Researcher: The target is THO complex subunit 7A from Pentapetalae, possibly just one domain of it.

Target sequence: MLVKGRKVAGRGEAMAAHYAFGPLEDDAIIKHRLLTRTTTTRGEPPLKKLQKKFTSFALEIEKDADNYGDCERLAKAFLQELTTFELPLLKSNAVIDANLREKENFNELKDEINRQILQAQADIEDLKKQLEESKIERQHKEECEAIRRLIAMQPPRSETQKVITELEKEIAMLEAENTAGSRTLEPSQETICTFVACGG

Starting binder sequence: MRLIELLIQIIDKIFRIMELIISQIRNIADDDDDDDDDDDDDYEDEEAARRISVAIKFIRKMFYVVIFIYKKFYKLLN

Folding the sequences together gives this model.
Amino acid sequence: MLVKGRKVAGRGEAMAAHYAFGPLEDDAIIKHRLLTRTTTTRGEPPLKKLQKKFTSFALEIEKDADNYGDCERLAKAFLQELTTFELPLLKSNAVIDANLREKENFNELKDEINRQILQAQADIEDLKKQLEESKIERQHKEECEAIRRLIAMQPPRSETQKVITELEKEIAMLEAENTAGSRTLEPSQETICTFVACGG
Amino acid sequence: MRLIELLIQIIDKIFRIMELIISQIRNIADDDDDDDDDDDDDYEDEEAARRISVAIKFIRKMFYVVIFIYKKFYKLLN
């Protein structure tokens, strides 16, 4: 009768302790070198020691008895084991934090180098553009010089030269007259000469 | 009372340990940016997930320990 519903009463509170530190789950944690990785290489794994100390403490404190001295002894043992369990975690986190800071420093340096590379690439492209523009300008000057040579091979028309000379004289006279009037007849000095040359 | 003081210290230490483990979980999640080379995205992700799963199970167990201690602590006060 008490065994079926109440067999859990004594074992129920002991089962809470067993539930917290069940053998299969504890073994999985112990076998992993993950987050609870211990630096202890000798003796019993710290998690297993922790489980033993808790179980002893839990069983004693679940007794409805005047056993405060035993409870205090086992609580101290459990607290001491918790402190031992904590130490590797503190060391591991300090190492991880130091590595994260170093990684951040390298990423900052990497970003700065990348920024400098992009600037140098932009400067190189600008220099290439300037070089191409200079090359095109030189080629343009060479083409213009070739055209001037072709024009110079044709003798100037005597009448066209006379008209140009006359217009230059006329412009000079108009500029002298305009000095007092402040007017300029600039279109006639060049444009007319150009159009008249085509009329030949 | 000395026992009560020890129970308080135990609870405090358990919370400190859980905080350290949570910090490790966050660091594992933040390391996702690391490229691995071979067939390693699947392998590395599976290992990280296993580490996180183990850590969560441990944290859950520590919560049960705290609850157990708190219930006994209340009984001792009354």

Modeller: All structures and outcomes here come from computation, not experiment.

Researcher: The first trial mutates the binder's second helix: V to Q at position 54 and F to T at position 68. V54 touches target L34, and F68 lies against target F54, A58, I61 and E62. Estimate whether this improves, impairs or maintains binding.

Modeller: Likely impairs. The binder shifts, Q54 finds no lasting partner, and T68 loses target F54. Both mutations remove hydrophobic surface, so either could be responsible.

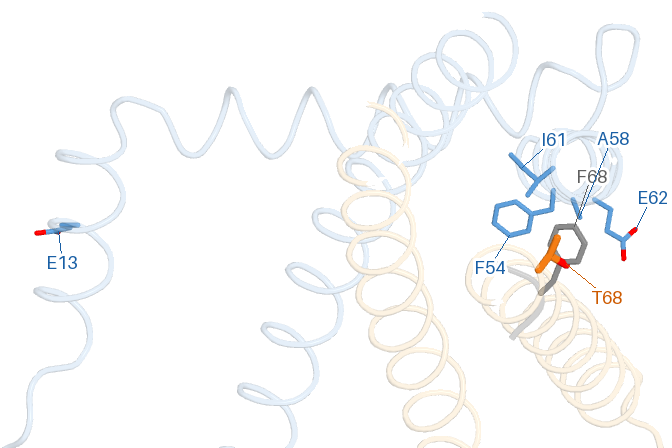
F to T at position 68 near target F54, A58, I61 and E62, with the old side chain gray, the new one orange and target residues blue. Only one of the repeated predictions is pictured each time, with dashes for its possible hydrogen bonds; the text counts only contacts that most of the models share.

Researcher: Next come Q to D at position 24 and F to V at position 58. Q24 hydrogen-bonds to target N93, and F58 rests against target L47 and F85. Is predicted binding lower or higher?

Modeller: Much lower, with no reliable placement of the binder. Valine may be too small to fill the aromatic ring's space, though this pair cannot establish that.

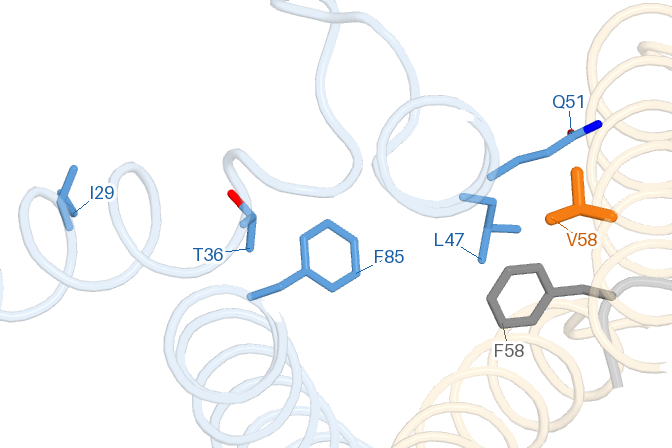
F to V at position 58, with target L47, Q51 and F85.

Researcher: Now Q to D at position 24, the N93 partner, comes with R to M at position 2. R2 touches target E72 and sits near the like charge of K76. Would this variant bind weaker than the running best, or stronger?

Modeller: Probably neither; roughly equal. M2 grazes target E72, and D24 brushes target L89, S92, N93 and I96. In the shifted pose, binder S23 hydrogen-bonds to N93, perhaps compensating. That D24 is tolerated here points to V58 as the likelier problem in the previous trial.

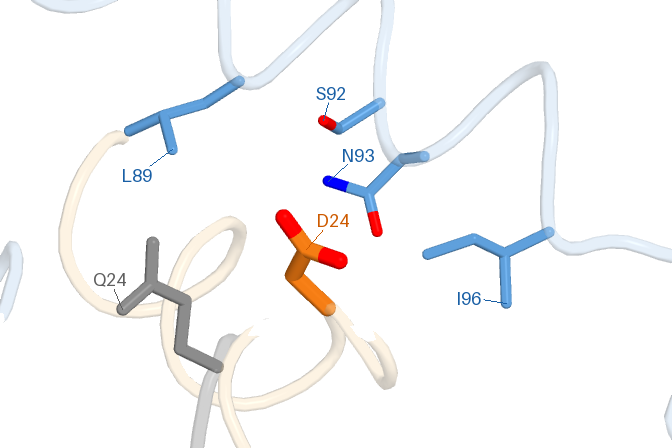
Q to D at position 24 near target L89, S92, N93 and I96, with the old binder laid onto the new pose.

Researcher: What is the expected effect of D to N at position 34 and R to K at position 51? D34, in the binder's loop, skims target K103, while R51 touches target L34.

Modeller: They likely maintain binding. N34 has no regular partner, and K51 moves against target H32. Position 51 stays positive and the loop contact was marginal, which may explain the lack of change.

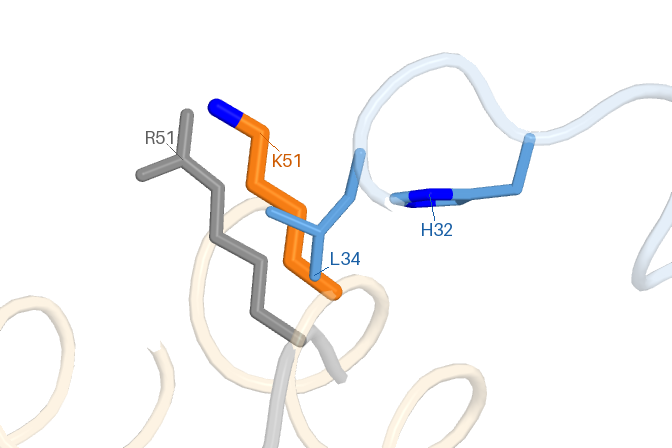
R to K at position 51, with target H32 and L34.

Researcher: Take R to E at position 51 and V to I at position 54. Both old residues touch target L34. Is predicted binding lower or higher?

Modeller: Higher, and this becomes the running best. The pose shifts, and E51 forms salt bridges with target R33 and R37, while I54 has no persistent contact. Reversing the charge beside these arginines is the plausible reason, although neither mutation appears alone.

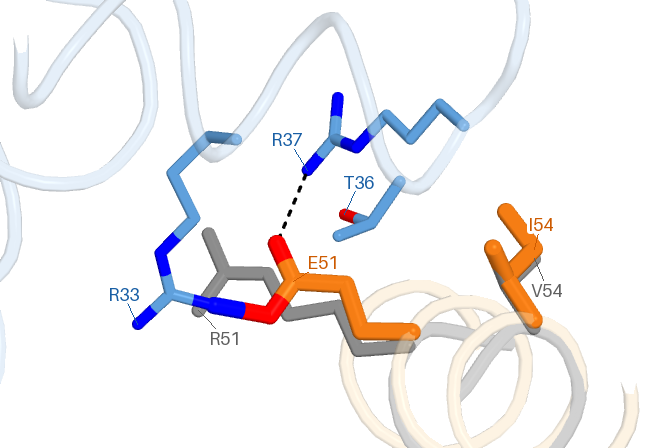
R to E at position 51 and V to I at position 54 near target R33, T36 and R37, with the old binder laid onto the new pose.

Researcher: On that design, consider K to E at position 13 and E to P at position 51. K13 touches target L79 and L82 and forms a salt bridge with E86; E51 pairs with the two arginines. Would this bind weaker or stronger?

Modeller: Far weaker, most likely. E13 keeps the leucine contacts but puts a negative charge beside target E86, and P51 only grazes target H32. Both positions lose their charge pairing, and proline may also disturb the helix.

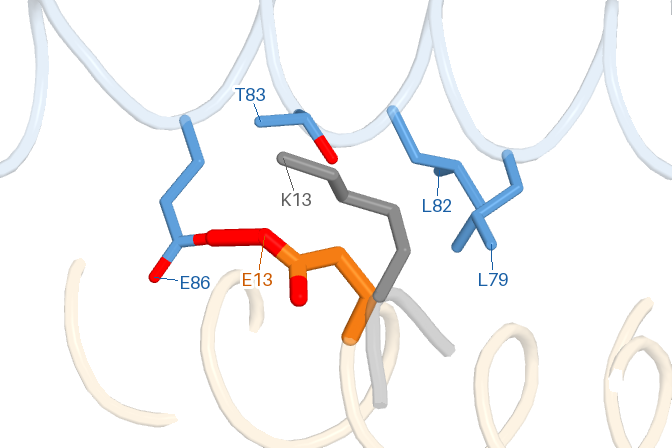
K to E at position 13, with target L79, L82, T83 and E86.

Researcher: Estimate the effect of L to H at position 3 and E to H at position 44. L3 nestles against target Y68, C71 and E72; E44 has no regular partner.

Modeller: They likely impair binding severely. H3 retains only target Y68, and H44 skims target R33. The more polar histidine probably fits leucine's site poorly, though removing a negative charge near R33 could also matter.

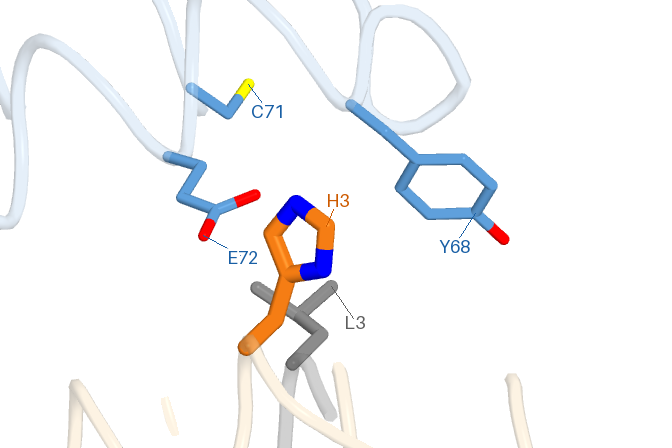
L to H at position 3 near target Y68, C71 and E72, with the old binder laid onto the new pose.

Researcher: Next are L to K at position 7 and L to V at position 20. L7 touches target F57. L20 contacts target E86, L89 and L90, with a backbone hydrogen bond to N93. Is predicted binding lower or higher?

Modeller: Much lower, and no dependable complex emerges. Lysine would bring a charge to a hydrophobic contact, while valine is shorter than leucine and less suited to helices. Either could be the cause.

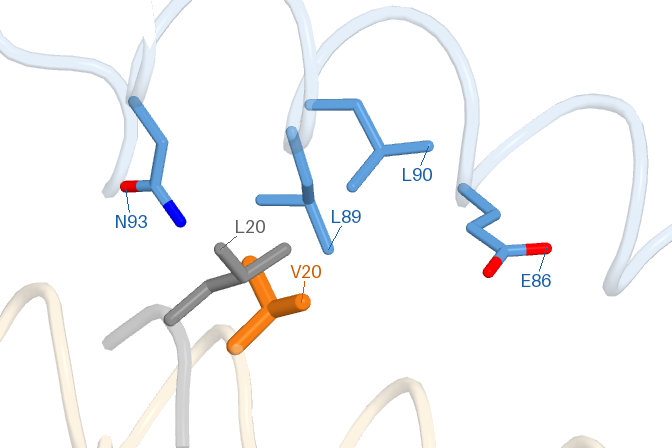
L to V at position 20, with target E86, L89, L90 and N93.

Researcher: What about I to F at position 17 and F to K at position 58? I17 sits against target L82, F85 and E86, and F58 against target L47 and F85. Would the variant bind weaker or stronger?

Modeller: Far weaker, most likely, with the binder's placement uncertain. Both positions meet target F85, where a bulkier ring may crowd the fit and a buried lysine would be costly. Both replacements of F58 accompany large losses, suggesting that it needs hydrophobic bulk.

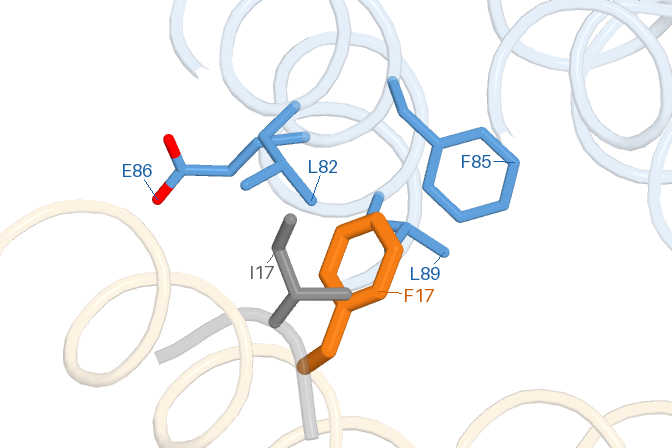
I to F at position 17 near target L82, F85, E86 and L89, with the variant laid onto the earlier design's pose.

Researcher: Estimate the effect of D to E at position 35 and Y to F at position 64. D35 just brushes target G5, and Y64 has no lasting contact.

Modeller: They likely maintain binding, so the running best stands. E35 has no stable partner, and F64 reaches target Y19. Binder I21 and F58 also meet target L35, but these added contacts bring no predicted gain.

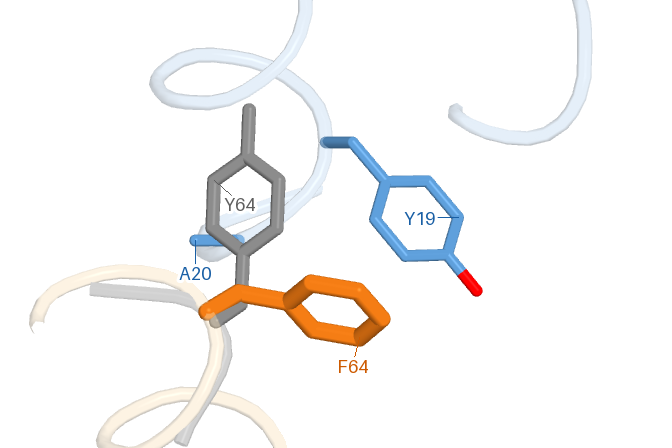
Y to F at position 64 near target Y19 and A20, with the old binder laid onto the new pose.

Researcher: Then comes I to A at position 14, with D to N at position 31. I14 touches target L82, while D31 has no consistent partner in the running best. Is predicted binding lower or higher?

Modeller: Lower. A14 contacts target F54 instead, N31 remains unpaired, and binder L3 loses target E72 as the pose moves. Alanine probably leaves hydrophobic space unfilled.

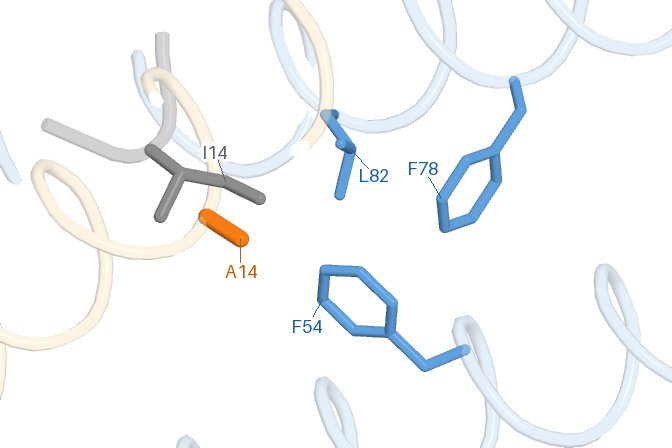
I to A at position 14, with target F54, F78 and L82.

Researcher: Take R to K at position 16 and I to Y at position 17. R16 grazes target E86, and I17 lies against target L82, F85 and E86. Would this bind weaker or stronger?

Modeller: Far weaker, most likely, and without a trustworthy pose. The lysine mutation is conservative, so suspicion falls on tyrosine, which like phenylalanine may not fit isoleucine's space.

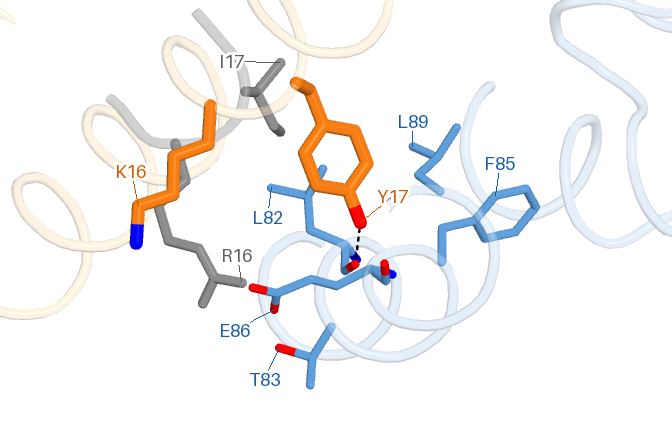
R to K at position 16 and I to Y at position 17, with target L82, F85, E86 and L89.

Researcher: Estimate the effect of I to V at position 17 and I to H at position 54. I17 has those same partners, and I54 has no lasting contact.

Modeller: They likely impair binding severely. V17 keeps target F85 and E86 but loses L82, while H54 meets target H32. Position 17 may need isoleucine's particular shape, since smaller and larger residues both fare badly, though always alongside another mutation.

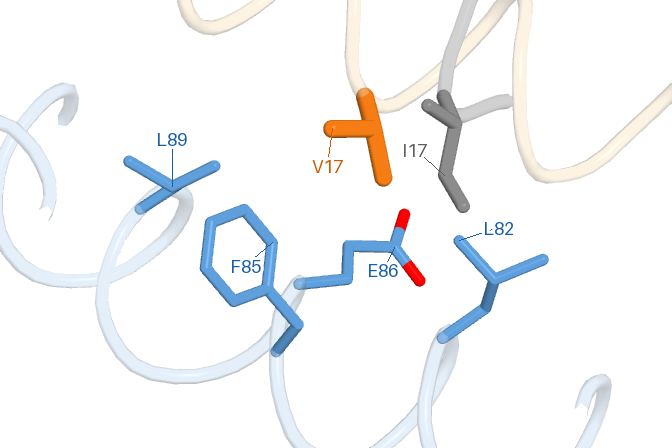
I to V at position 17, with target L82, F85, E86 and L89.

Researcher: Now Q to W at position 24 and I to E at position 54. In the running best, Q24 hydrogen-bonds to target S92, and I54 is unpartnered. Is predicted binding lower or higher?

Modeller: Lower. W24 trades the hydrogen bond for contact with target L34, and E54 finds no partner. Every polar replacement at position 54 accompanies a loss, but its contacts don't explain why, and tryptophan may be responsible here.

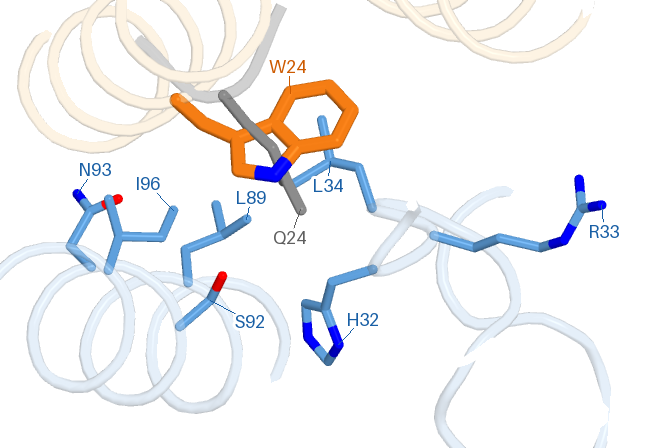
Q to W at position 24, with target L34, S92 and N93.

Researcher: Consider L to W at position 6 and I to W at position 21. L6 touches target E72, A75 and K76, and I21 touches target L89. Would this bind weaker or stronger?

Modeller: Far weaker, most likely. W6 keeps its partners and adds target L79, W21 switches to target F85, and binder L3 loses target E72. The large rings may push the first helix out of its preferred fit.

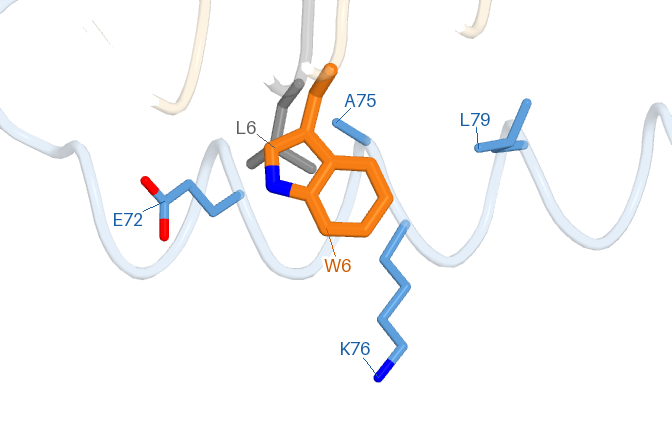
L to W at position 6 near target E72, A75, K76 and L79, with the old binder laid onto the new pose.

Researcher: Estimate the effect of I to T at position 10 and E to Q at position 51. I10 contacts target A75, F78 and L79; E51 forms salt bridges with target R33 and R37.

Modeller: They likely impair binding. T10 retains only target F78, and Q51 rests against target T36 without the salt bridges. Reduced hydrophobic contact and lost charge pairing could both contribute.

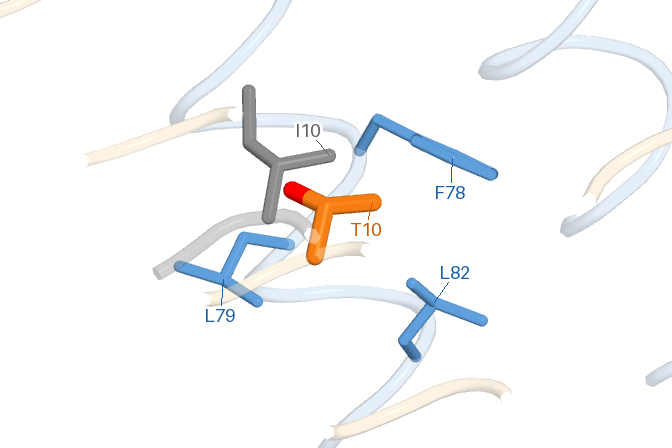
I to T at position 10 near target F78, L79 and L82, with the old binder laid onto the new pose.

Researcher: Next are N to Y at position 27 and A to E at position 55. N27 touches target I96, and A55 has no regular partner. Is predicted binding lower or higher?

Modeller: Higher, so both mutations are kept. Y27 hydrogen-bonds to target D27 and N99 and lies against target I30, K31, L34, I96 and L100. E55 forms a salt bridge with target R37 and touches L47 and F85. Tyrosine's ring and hydroxyl seem to suit that mixed hydrophobic and polar patch, and glutamate suits the arginine, but their contributions cannot be separated.

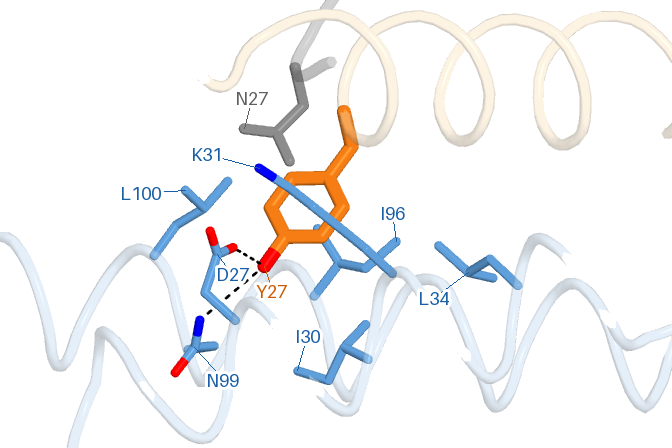
N to Y at position 27, with target D27, I30, K31, L34, I96, N99 and L100.

Researcher: Which design is best overall?

Modeller: That last one, carrying Y27, E51, I54 and E55. It is predicted to bind far better than the start, with a confidently modelled interface.

Final binder sequence: MRLIELLIQIIDKIFRIMELIISQIRYIADDDDDDDDDDDDDYEDEEAAREISIEIKFIRKMFYVVIFIYKKFYKLLN

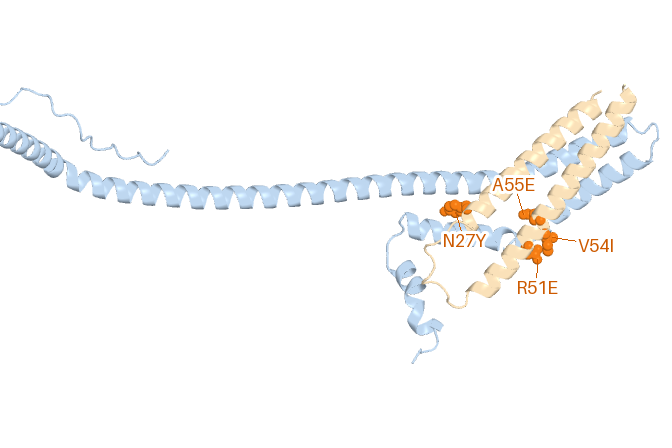
The whole final complex, with the target pale blue, the binder pale orange and the side chains that differ from the start as orange spheres.

Researcher: What does this target want from a binder?

Modeller: The predictions favor a closely fitted aliphatic face on the first helix: binder L3, L6, L7, I10, I14, I17, L20 and I21, running from target C71 to L90 and reaching F57. On the second helix, they favor a large hydrophobic residue at position 58, near target L47, and keeping F68 and a nonpolar position 54, though the evidence comes from paired mutations.

Around that core, they favor K13 opposite target E86, tyrosine at position 27 between target D27 and N99, and glutamates at positions 51 and 55. In the final model, E55 holds the salt bridge to target R37, while E51 touches target T39. Binder positions 2, 34, 35 and 64 appear tolerant of the changes tried.

The predictions argue against shrinking the core residues or making them polar, placing aromatic rings at positions 6, 17 and 21, putting a negative charge beside target E86, and introducing proline into the second helix.